# Mutating a minibinder against a Gordonia TY-Chap protein

The target is the TY-Chap central domain-containing protein from Gordonia.

Target sequence: MANVDAVKSKVQEFLVSNLNNVGLTKDGFTIRNGSAQIFVSVRQWGDKDTLVKFEVPVLFDVPRSPELYEYIAFHASDWVFGTIGLNASDEDPGKVVITLEHSLQGDYLDEPELMEAVRLLAQIGDKIDDELKSQFGGTRFHEDD

Starting binder sequence: SVQYYLKNFKTLQEFEAYINELEEIVENGDDSDADAVRKLAAQVRFARRLFIVLKKIYGFDGEFNNQ

In silico complex, binder last:
């Protein structure tokens, strides 16, 4: 059986030791940074491995366009941590969600590696939501604050 | 806040039902209390964004609350 519970406990200790206001979810955690919100989940990966997945919803209700698709195609991997991509909207076929995602192997993950990923993804998410909103429209996660 | 919704709803079905109820109230809102309707609409939009993320992470039938 994978060490999901042990890895989740380890990640919790690292996050709480370094950050204020860490939210708890069933399989992970969430942290606010500015207009961005980072979701961290700890999941089983195959029979024996543990994955720590980061998901940062950058913009919602972004109109589809060839210009957006070209931007993602050429710039998705511009950052050392995280990859931007698109998710379809079930309710509005003309719109997409822009996400920033990253994954780490969880079983041997240490505090410096976890916290560097959190720090960089938080900074990237908060910076690019305004930049991409200016170019493509949409709504940030914390738009109404 | 995100924490409010994480504490008050156990399943995505419960959370969605709550959002739908509030959307209906906003749609039927009285212009004589426009500020209250505008504030509720903003809350509903935020809740919908959170719901979208949680649905992606946990699936429609999943639980997301750590209770």
């Amino acid at each position: 059986m994978a060490n999901v519970d042990a890895v989740k406990s380890k990640v919790q200790e690292f996050l709480v030791s370094n950050l204020n206001n860490v939210g708890l979810t069933k399989d992970g955690f969430t942290i606010r940074n500015g207009s961005a919100q980072i979701f961290v989940s700890v999941r089983q990966w195959g029979d024996k491995d543990t994955l720590v997945k980061f998901e940062v919803p950058v913009l919602f209700d972004v109109p589809r366009s060839p210009e957006l698709y070209e931007y993602i195609a050429f710039h998705a991997s511009d950052w050392v941590f995280g990859t931007i991509g698109l998710n379809a909207s079930d309710e509005d076929p003309g719109k997409v969600v822009i996400t920033l995602e990253h994954s780490l192997q969880g079983d041997y993950l240490d505090e410096p590696e976890l916290m560097e990923a959190v720090r960089l993804l938080a900074q990237i998410g908060d910076k690019i939501d305004d930049e991409l909103k200016s170019q493509f429209g949409g709504t940030r996660f914390h738009e109404d604050d | 806040s995100v924490q409010y919704y994480l504490k008050n709803f156990k399943t995505l079905q419960e959370f969605e039902a709550y959002i739908n109820e509030l959307e209906e109230i906003v749609e039927n809102g009285d212009d004589s209390d426009a500020d209250a309707v505008r504030k509720l609409a903003a809350q509903v939009r935020f809740a919908r964004r959170l719901f979208i993320v949680l649905k992606k992470i946990y699936g429609f039938d999943g639980e997301f609350n750590n209770q």

Every structure and outcome here comes from computational prediction rather than measurement.

## Trial 1: A17->E

What does A17->E do in the binder's second helix?

It is predicted to be harmless. Neither alanine nor glutamate keeps a contact with the target, so the new charge has no apparent partner there. The starting design stays in place.

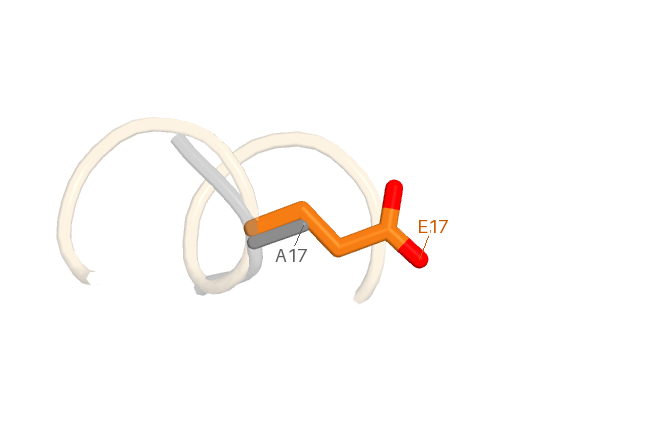
A17->E, with the old side chain gray and the new one orange; target residues, blue in other close-ups, are too distant to appear. In every panel, a dashed line is a polar contact in that particular model; a bond that most other predictions lack is treated as absent in the text.

## Trial 2: V2->E and L6->E

How do V2->E and L6->E fare in the binder's first helix?

The modelled interaction gets weaker, and both are dropped. V2 lay against target Q37 and F141, whereas E2 only grazes target H142. Position 6 moves from target T25 to K26, hydrogen bonding to its backbone. The binder shifts, separating its L50 from target F141 and breaking the bond from its R49 to the target R140 backbone. Charge may suit these packing positions poorly, though neither mutation is tested alone.

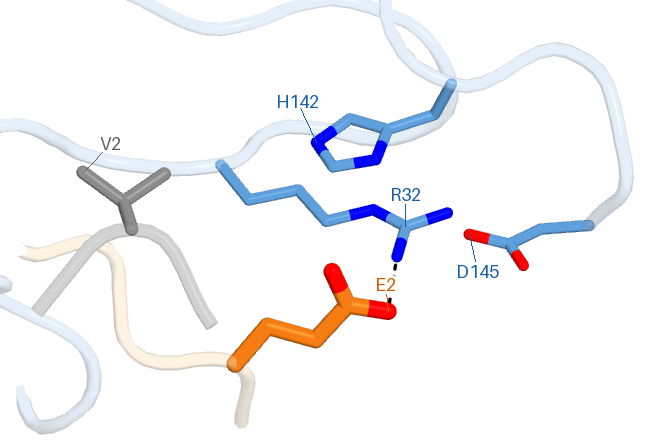
V2->E near target R32, H142 and D145, with the old binder laid onto the new pose.

## Trial 3: E63->D and N66->R

What follows from E63->D and N66->R in the binder's tail?

Predicted affinity is about the same, and neither is kept. The old residues had no lasting target contacts. D63 now brushes target K26, while R66 hydrogen bonds to target Q12 and rests on L24. Added contacts need not improve a design.

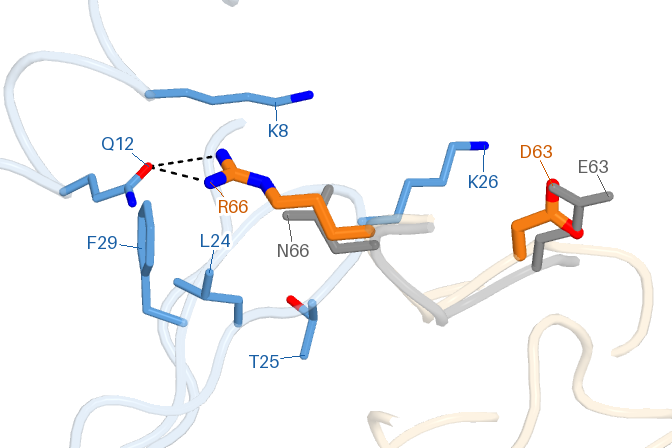
N66->R and E63->D with target residues including Q12, L24 and K26.

## Trial 4: K56->R

Does K56->R make a difference in the binder's third helix?

It is predicted to be harmless, and lysine stays. Both side chains form salt bridges with target E55 and E101 and lie against N87, suggesting that either positive group suits this acidic patch.

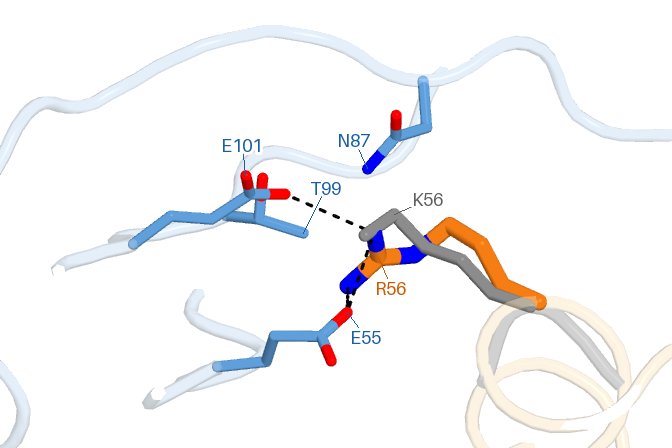
K56->R beside target E55, N87 and E101.

## Trial 5: N66->A

What happens when N66->A shortens a side chain in the binder's tail?

The mutation is predicted to be helpful and joins the best design so far. Asparagine had no settled contact, but alanine nestles against target L24 and T25, so a small nonpolar group plausibly fits this loop. The gain comes even though binder E16 now approaches the like-charged target E91.

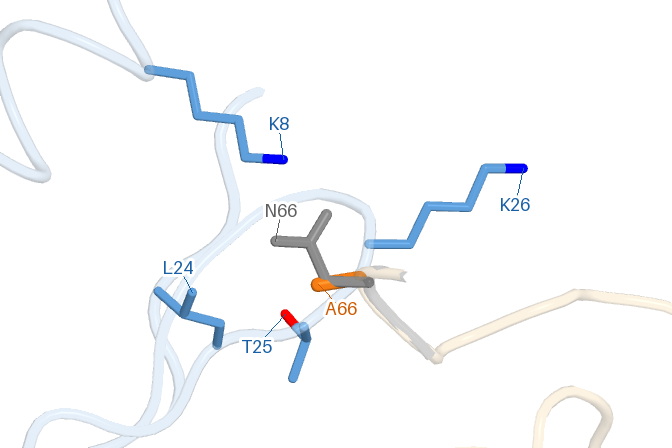
N66->A beside target L24, T25 and K26.

## Trial 6: F64->L and A66->V

How does the binder's tail respond to F64->L and A66->V?

Predicted affinity is lower, so both are discarded. F64 shared a backbone-to-backbone hydrogen bond with target K26, while L64 only skims that loop. V66 meets target K26 instead of L24 and T25. Binder Q3 also loses its bond to the target N21 backbone, although binder L50 gains contact with target F39. Either mutation could be unseating the tail.

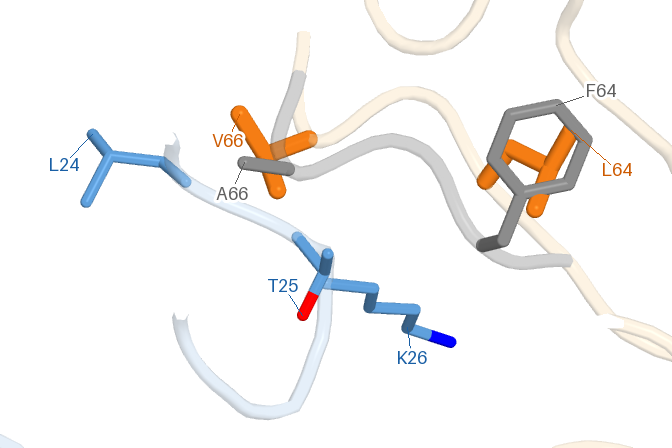
A66->V and F64->L with target L24, T25 and K26.

## Trial 7: G29->A and N65->S

What comes of two binder loop mutations, G29->A and N65->S?

The modelled interaction gets stronger, and both are carried forward. Their own contacts do not explain why: position 29 still has no steady partner, and position 65 still just brushes target T25 and K26. The effect may be indirect, since binder L6 gains packing with target G23 and binder R45 gains a salt bridge with target D144.

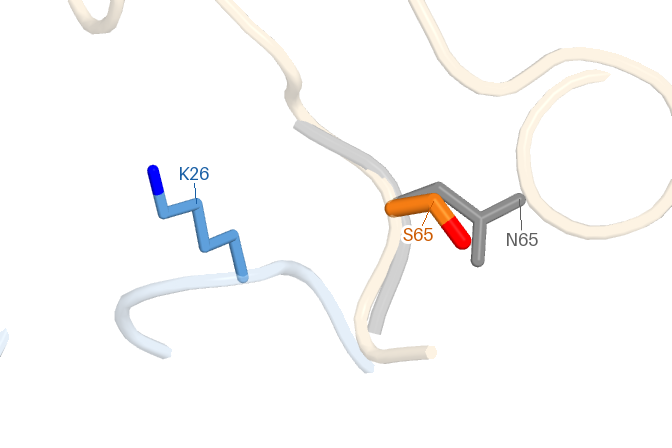
N65->S near target K26.

## Trial 8: R49->G and E63->M

What if R49->G in the binder's third helix accompanies E63->M in its tail?

The pair is predicted to be very harmful and is rejected. The binder can no longer be placed reliably on the target. R49 had lain against target F60, T139 and F141, bonded to the backbone of R140 and F141, and paired with D144. E63 hardly reached target K26, so removing the arginine is the likelier cause.

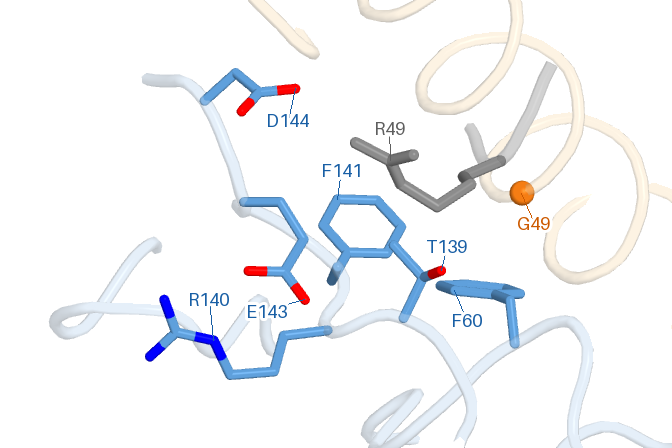
R49->G with target F60, T139, R140, F141 and D144.

## Trial 9: Y58->I and F64->M

What is the effect of replacing two binder aromatics through Y58->I and F64->M?

This is expected to hurt, and neither is kept. Y58, at the end of the third helix, covered target T25, K26 and D27, hydrogen bonding to T25 and the D27 backbone. Isoleucine holds none of these contacts. M64 preserves the backbone bond to target K26, which points toward the lost tyrosine, although binder L6 and A66 also lose some packing.

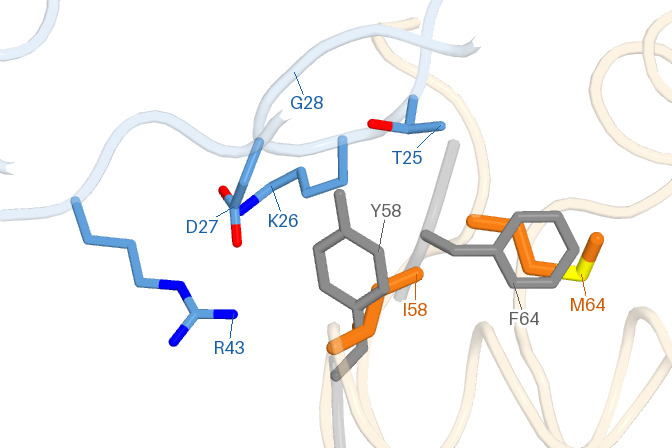
Y58->I and F64->M around target T25, K26 and D27.

## Trial 10: Q3->D

Does Q3->D matter in the binder's first helix?

Predicted affinity holds level, and Q3 stays. Glutamine bonded to the target N21 backbone and rested on G23, while the shorter aspartate only grazes G23. That hydrogen bond appears dispensable.

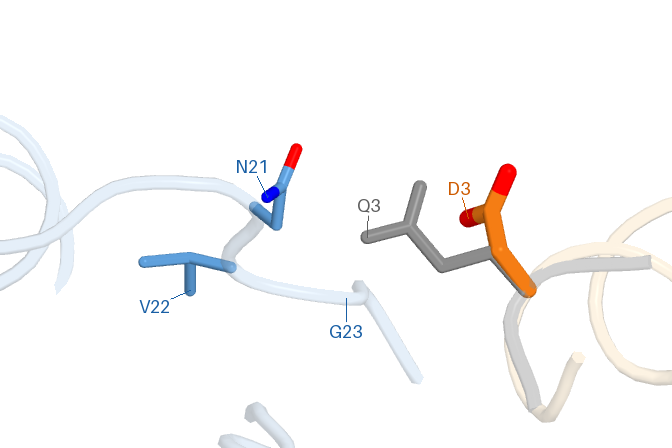
Q3->D beside target N21, V22 and G23.

## Trial 11: Q3->E

What about a longer acid at the same binder position, Q3->E?

It is predicted to be harmless and is not adopted. Glutamate gives up the hydrogen bond and touches target N21 and G23 only lightly. The salt bridge from binder R49 to target D144 also disappears at no evident cost.

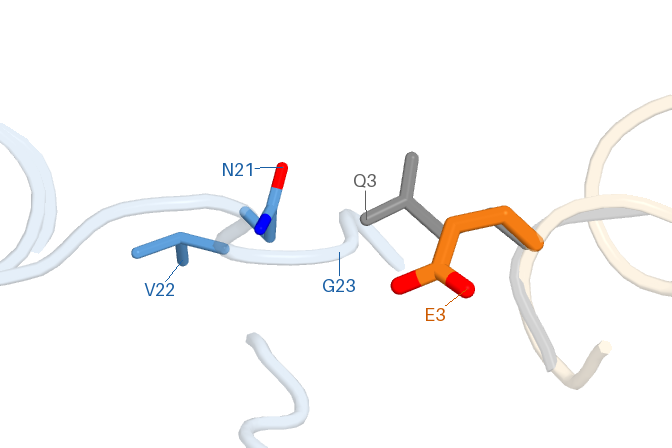
Q3->E near target N21, V22 and G23.

## Trial 12: Q3->K and K55->W

How do Q3->K and K55->W, in the binder's first and third helices, work together?

The modelled interaction is essentially unchanged, and both are set aside. K3 lies against target N21 and G23. W55 forfeits lysine's salt bridge with target D90 and finds no steady replacement, while binder R49 loses its bridge to target D144. Neither bridge seems essential, unless K3 compensates.

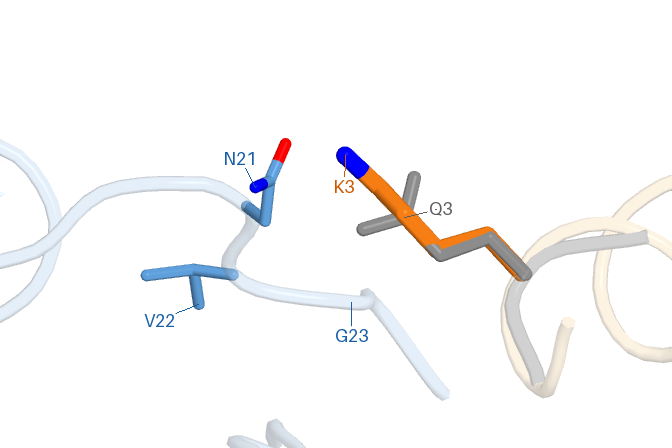
Q3->K with target N21, V22 and G23.

## Trial 13: A42->M

What does the added bulk of A42->M do in the binder's third helix?

It is expected neither to help nor to hurt, so alanine remains. Both residues rest against target D144, and the longer one finds no further partner. Binder R49 again parts from that aspartate without a clear penalty.

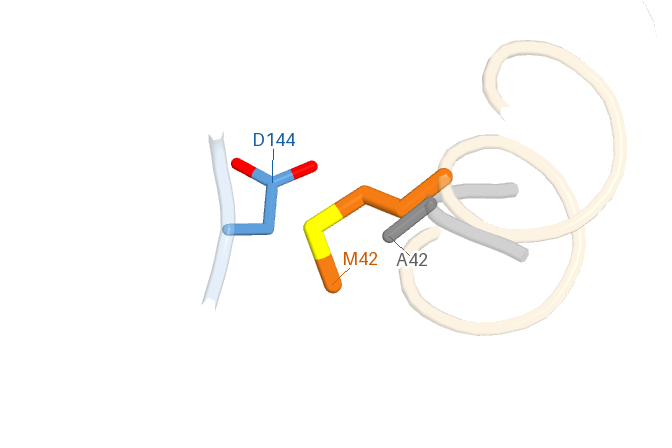
A42->M beside target D144.

## Trial 14: F46->L and F60->I

What results from F46->L in the binder's third helix and F60->I in the loop after it?

Predicted affinity is higher, and both enter the best design so far. L46 keeps the contact with target F141 but gives up H142. Binder position 60 has no stable target contact before or after. The contacts do not account for the gain, and neither mutation can be credited alone.

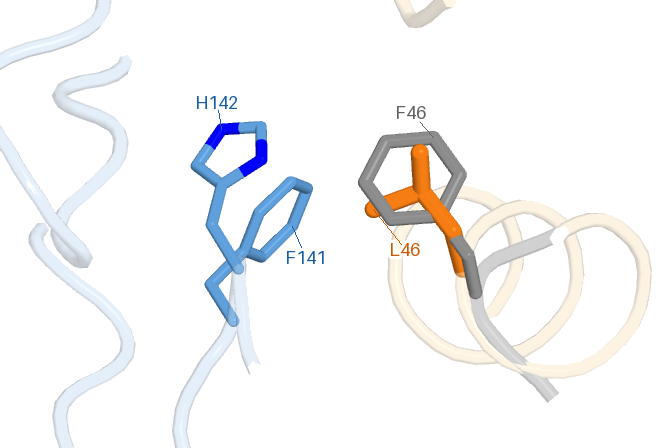
F46->L next to target F141 and H142.

## Trial 15: R49->Y and E63->D

How does the binder fare with R49->Y in its third helix and E63->D in its tail?

The modelled interaction gets much weaker, and the pair is dropped. The binder adopts a different pose, with Y49 among target F39, E55, P57, F60 and T99. It hydrogen bonds to target E55, but arginine's bonds to the target R140 and F141 backbone are gone. D63 loses only a glancing contact with target K26 and was tolerated in trial 3, so tyrosine is probably responsible.

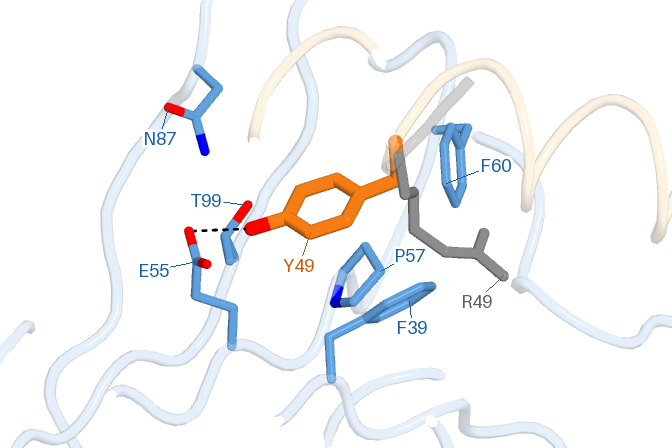
R49->Y among target F39, E55, P57 and F60, with the old binder laid onto the new pose.

## Trial 16: I57->L

Does moving a side-chain branch with I57->L matter in the binder's third helix?

The mutation is predicted to be harmless, and isoleucine is retained. I57 sat against target F39 and E55, whereas leucine only skims them and R43. New contacts from binder Q3 to target N21 and binder Y58 to target D27 may offset the looser fit.

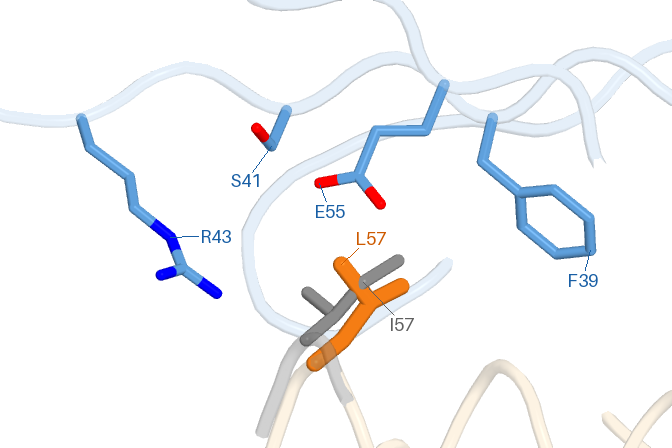
I57->L near target F39, R43 and E55.

## Trial 17: A42->S and F64->N

What do the polar mutations A42->S and F64->N bring to the binder's third helix and tail?

They are expected to hurt badly and are discarded. S42 stays against target D144 and adds a hydrogen bond to it. N64, however, loses the backbone bond to target K26, and binder A66 comes away from target L24 and T25. Release of the tail is the likelier explanation: a side chain can influence where its backbone sits.

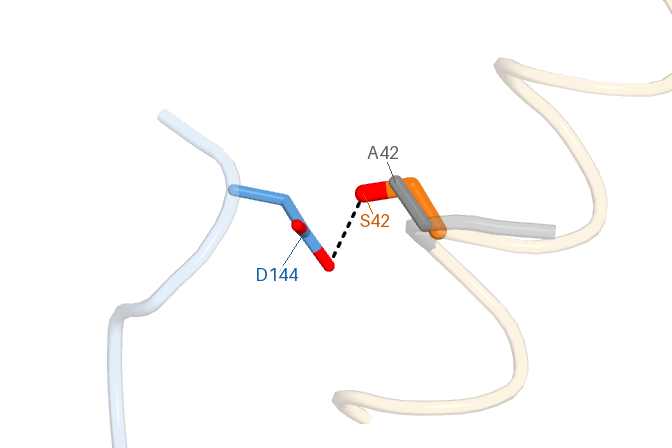
A42->S beside target D144.

## Trial 18: R49->K and S65->D

What happens with R49->K in the binder's third helix and S65->D in its tail?

Predicted affinity stays about level, and the best design so far is unchanged. Lysine still lies against target F60 and F141 and bonds to the R140 backbone, with a bond to T139 replacing the one to F141. D65, like serine, only brushes target T25 and K26. A long, positive hydrogen bond donor seems to preserve what glycine and tyrosine could not.

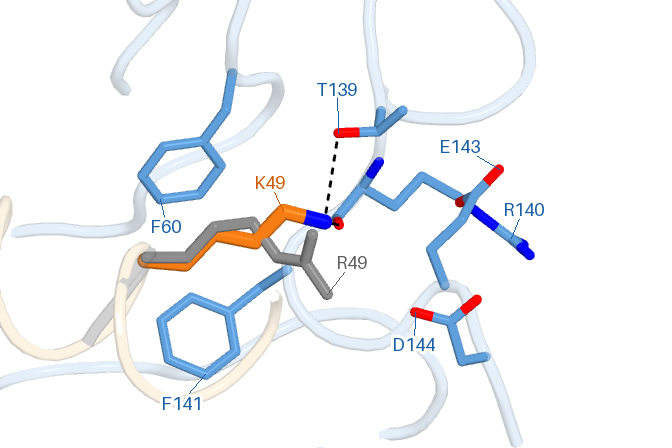
R49->K with target F60, T139, R140 and F141.

## Trial 19: V2->I and Y58->R

How do V2->I and Y58->R, in its first and third helices, affect the binder?

The pair is predicted to be harmful and is not kept. I2 retains target F141 and adds Q37. R58 trades tyrosine's packing and hydrogen bonds for a salt bridge with target D27, bringing its charge close to the positive target K26. Binder Q3 and L6 also lose contacts with target N21 and G23, respectively. As in trial 9, losing tyrosine is a plausible but unisolated cause.

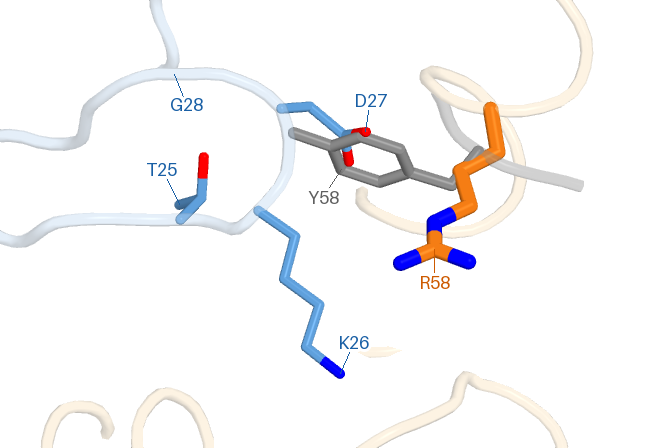
Y58->R beside target T25, K26 and D27.

## The resulting design and what the target favors

The best design overall comes from trial 14 and carries G29->A, F46->L, F60->I, N65->S and N66->A. Its interface is modelled with confidence, and its predicted affinity is much higher than the starting design's.

Final binder sequence: SVQYYLKNFKTLQEFEAYINELEEIVENADDSDADAVRKLAAQVRLARRLFIVLKKIYGIDGEFSAQ

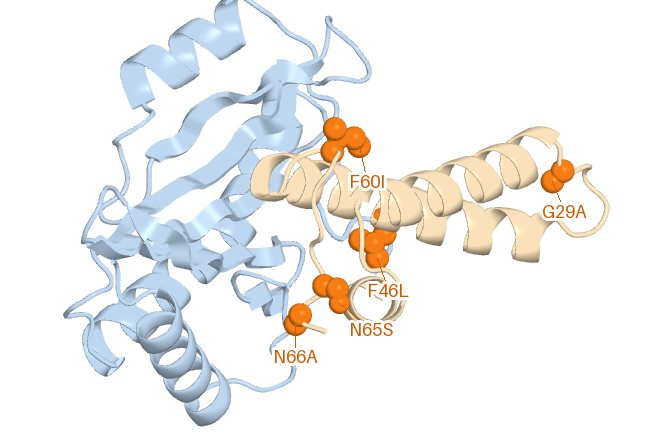
The final complex, with the target pale blue, the binder pale orange and side chains that differ from the start as orange spheres.

The predictions favor a binder whose third helix lays nonpolar side chains (L46, L50, I52, V53 and I57) across target F39, P57, F60 and F141, though binder positions 50, 52 and 53 are never varied. Binder position 49 appears to need arginine or lysine, whose long chains can lie against the target's aromatic rings while bonding to its backbone. Either residue also suits binder position 56, facing target E55 and E101.

Along the target loop from L24 to D27, the predictions favor a binder with tyrosine at 58, a backbone hydrogen bond from 64, where phenylalanine is the safest choice, and a small alanine at 66, the only mutation predicted to help when tried alone. Binder position 3 accepts either charge, and position 42 tolerates methionine.

The changes to avoid, all inferred from paired mutations, are glycine or tyrosine at binder position 49, replacement of its Y58, acids at both 2 and 6, and tail mutations that pull positions 64 and 66 out of their seats on the target loop.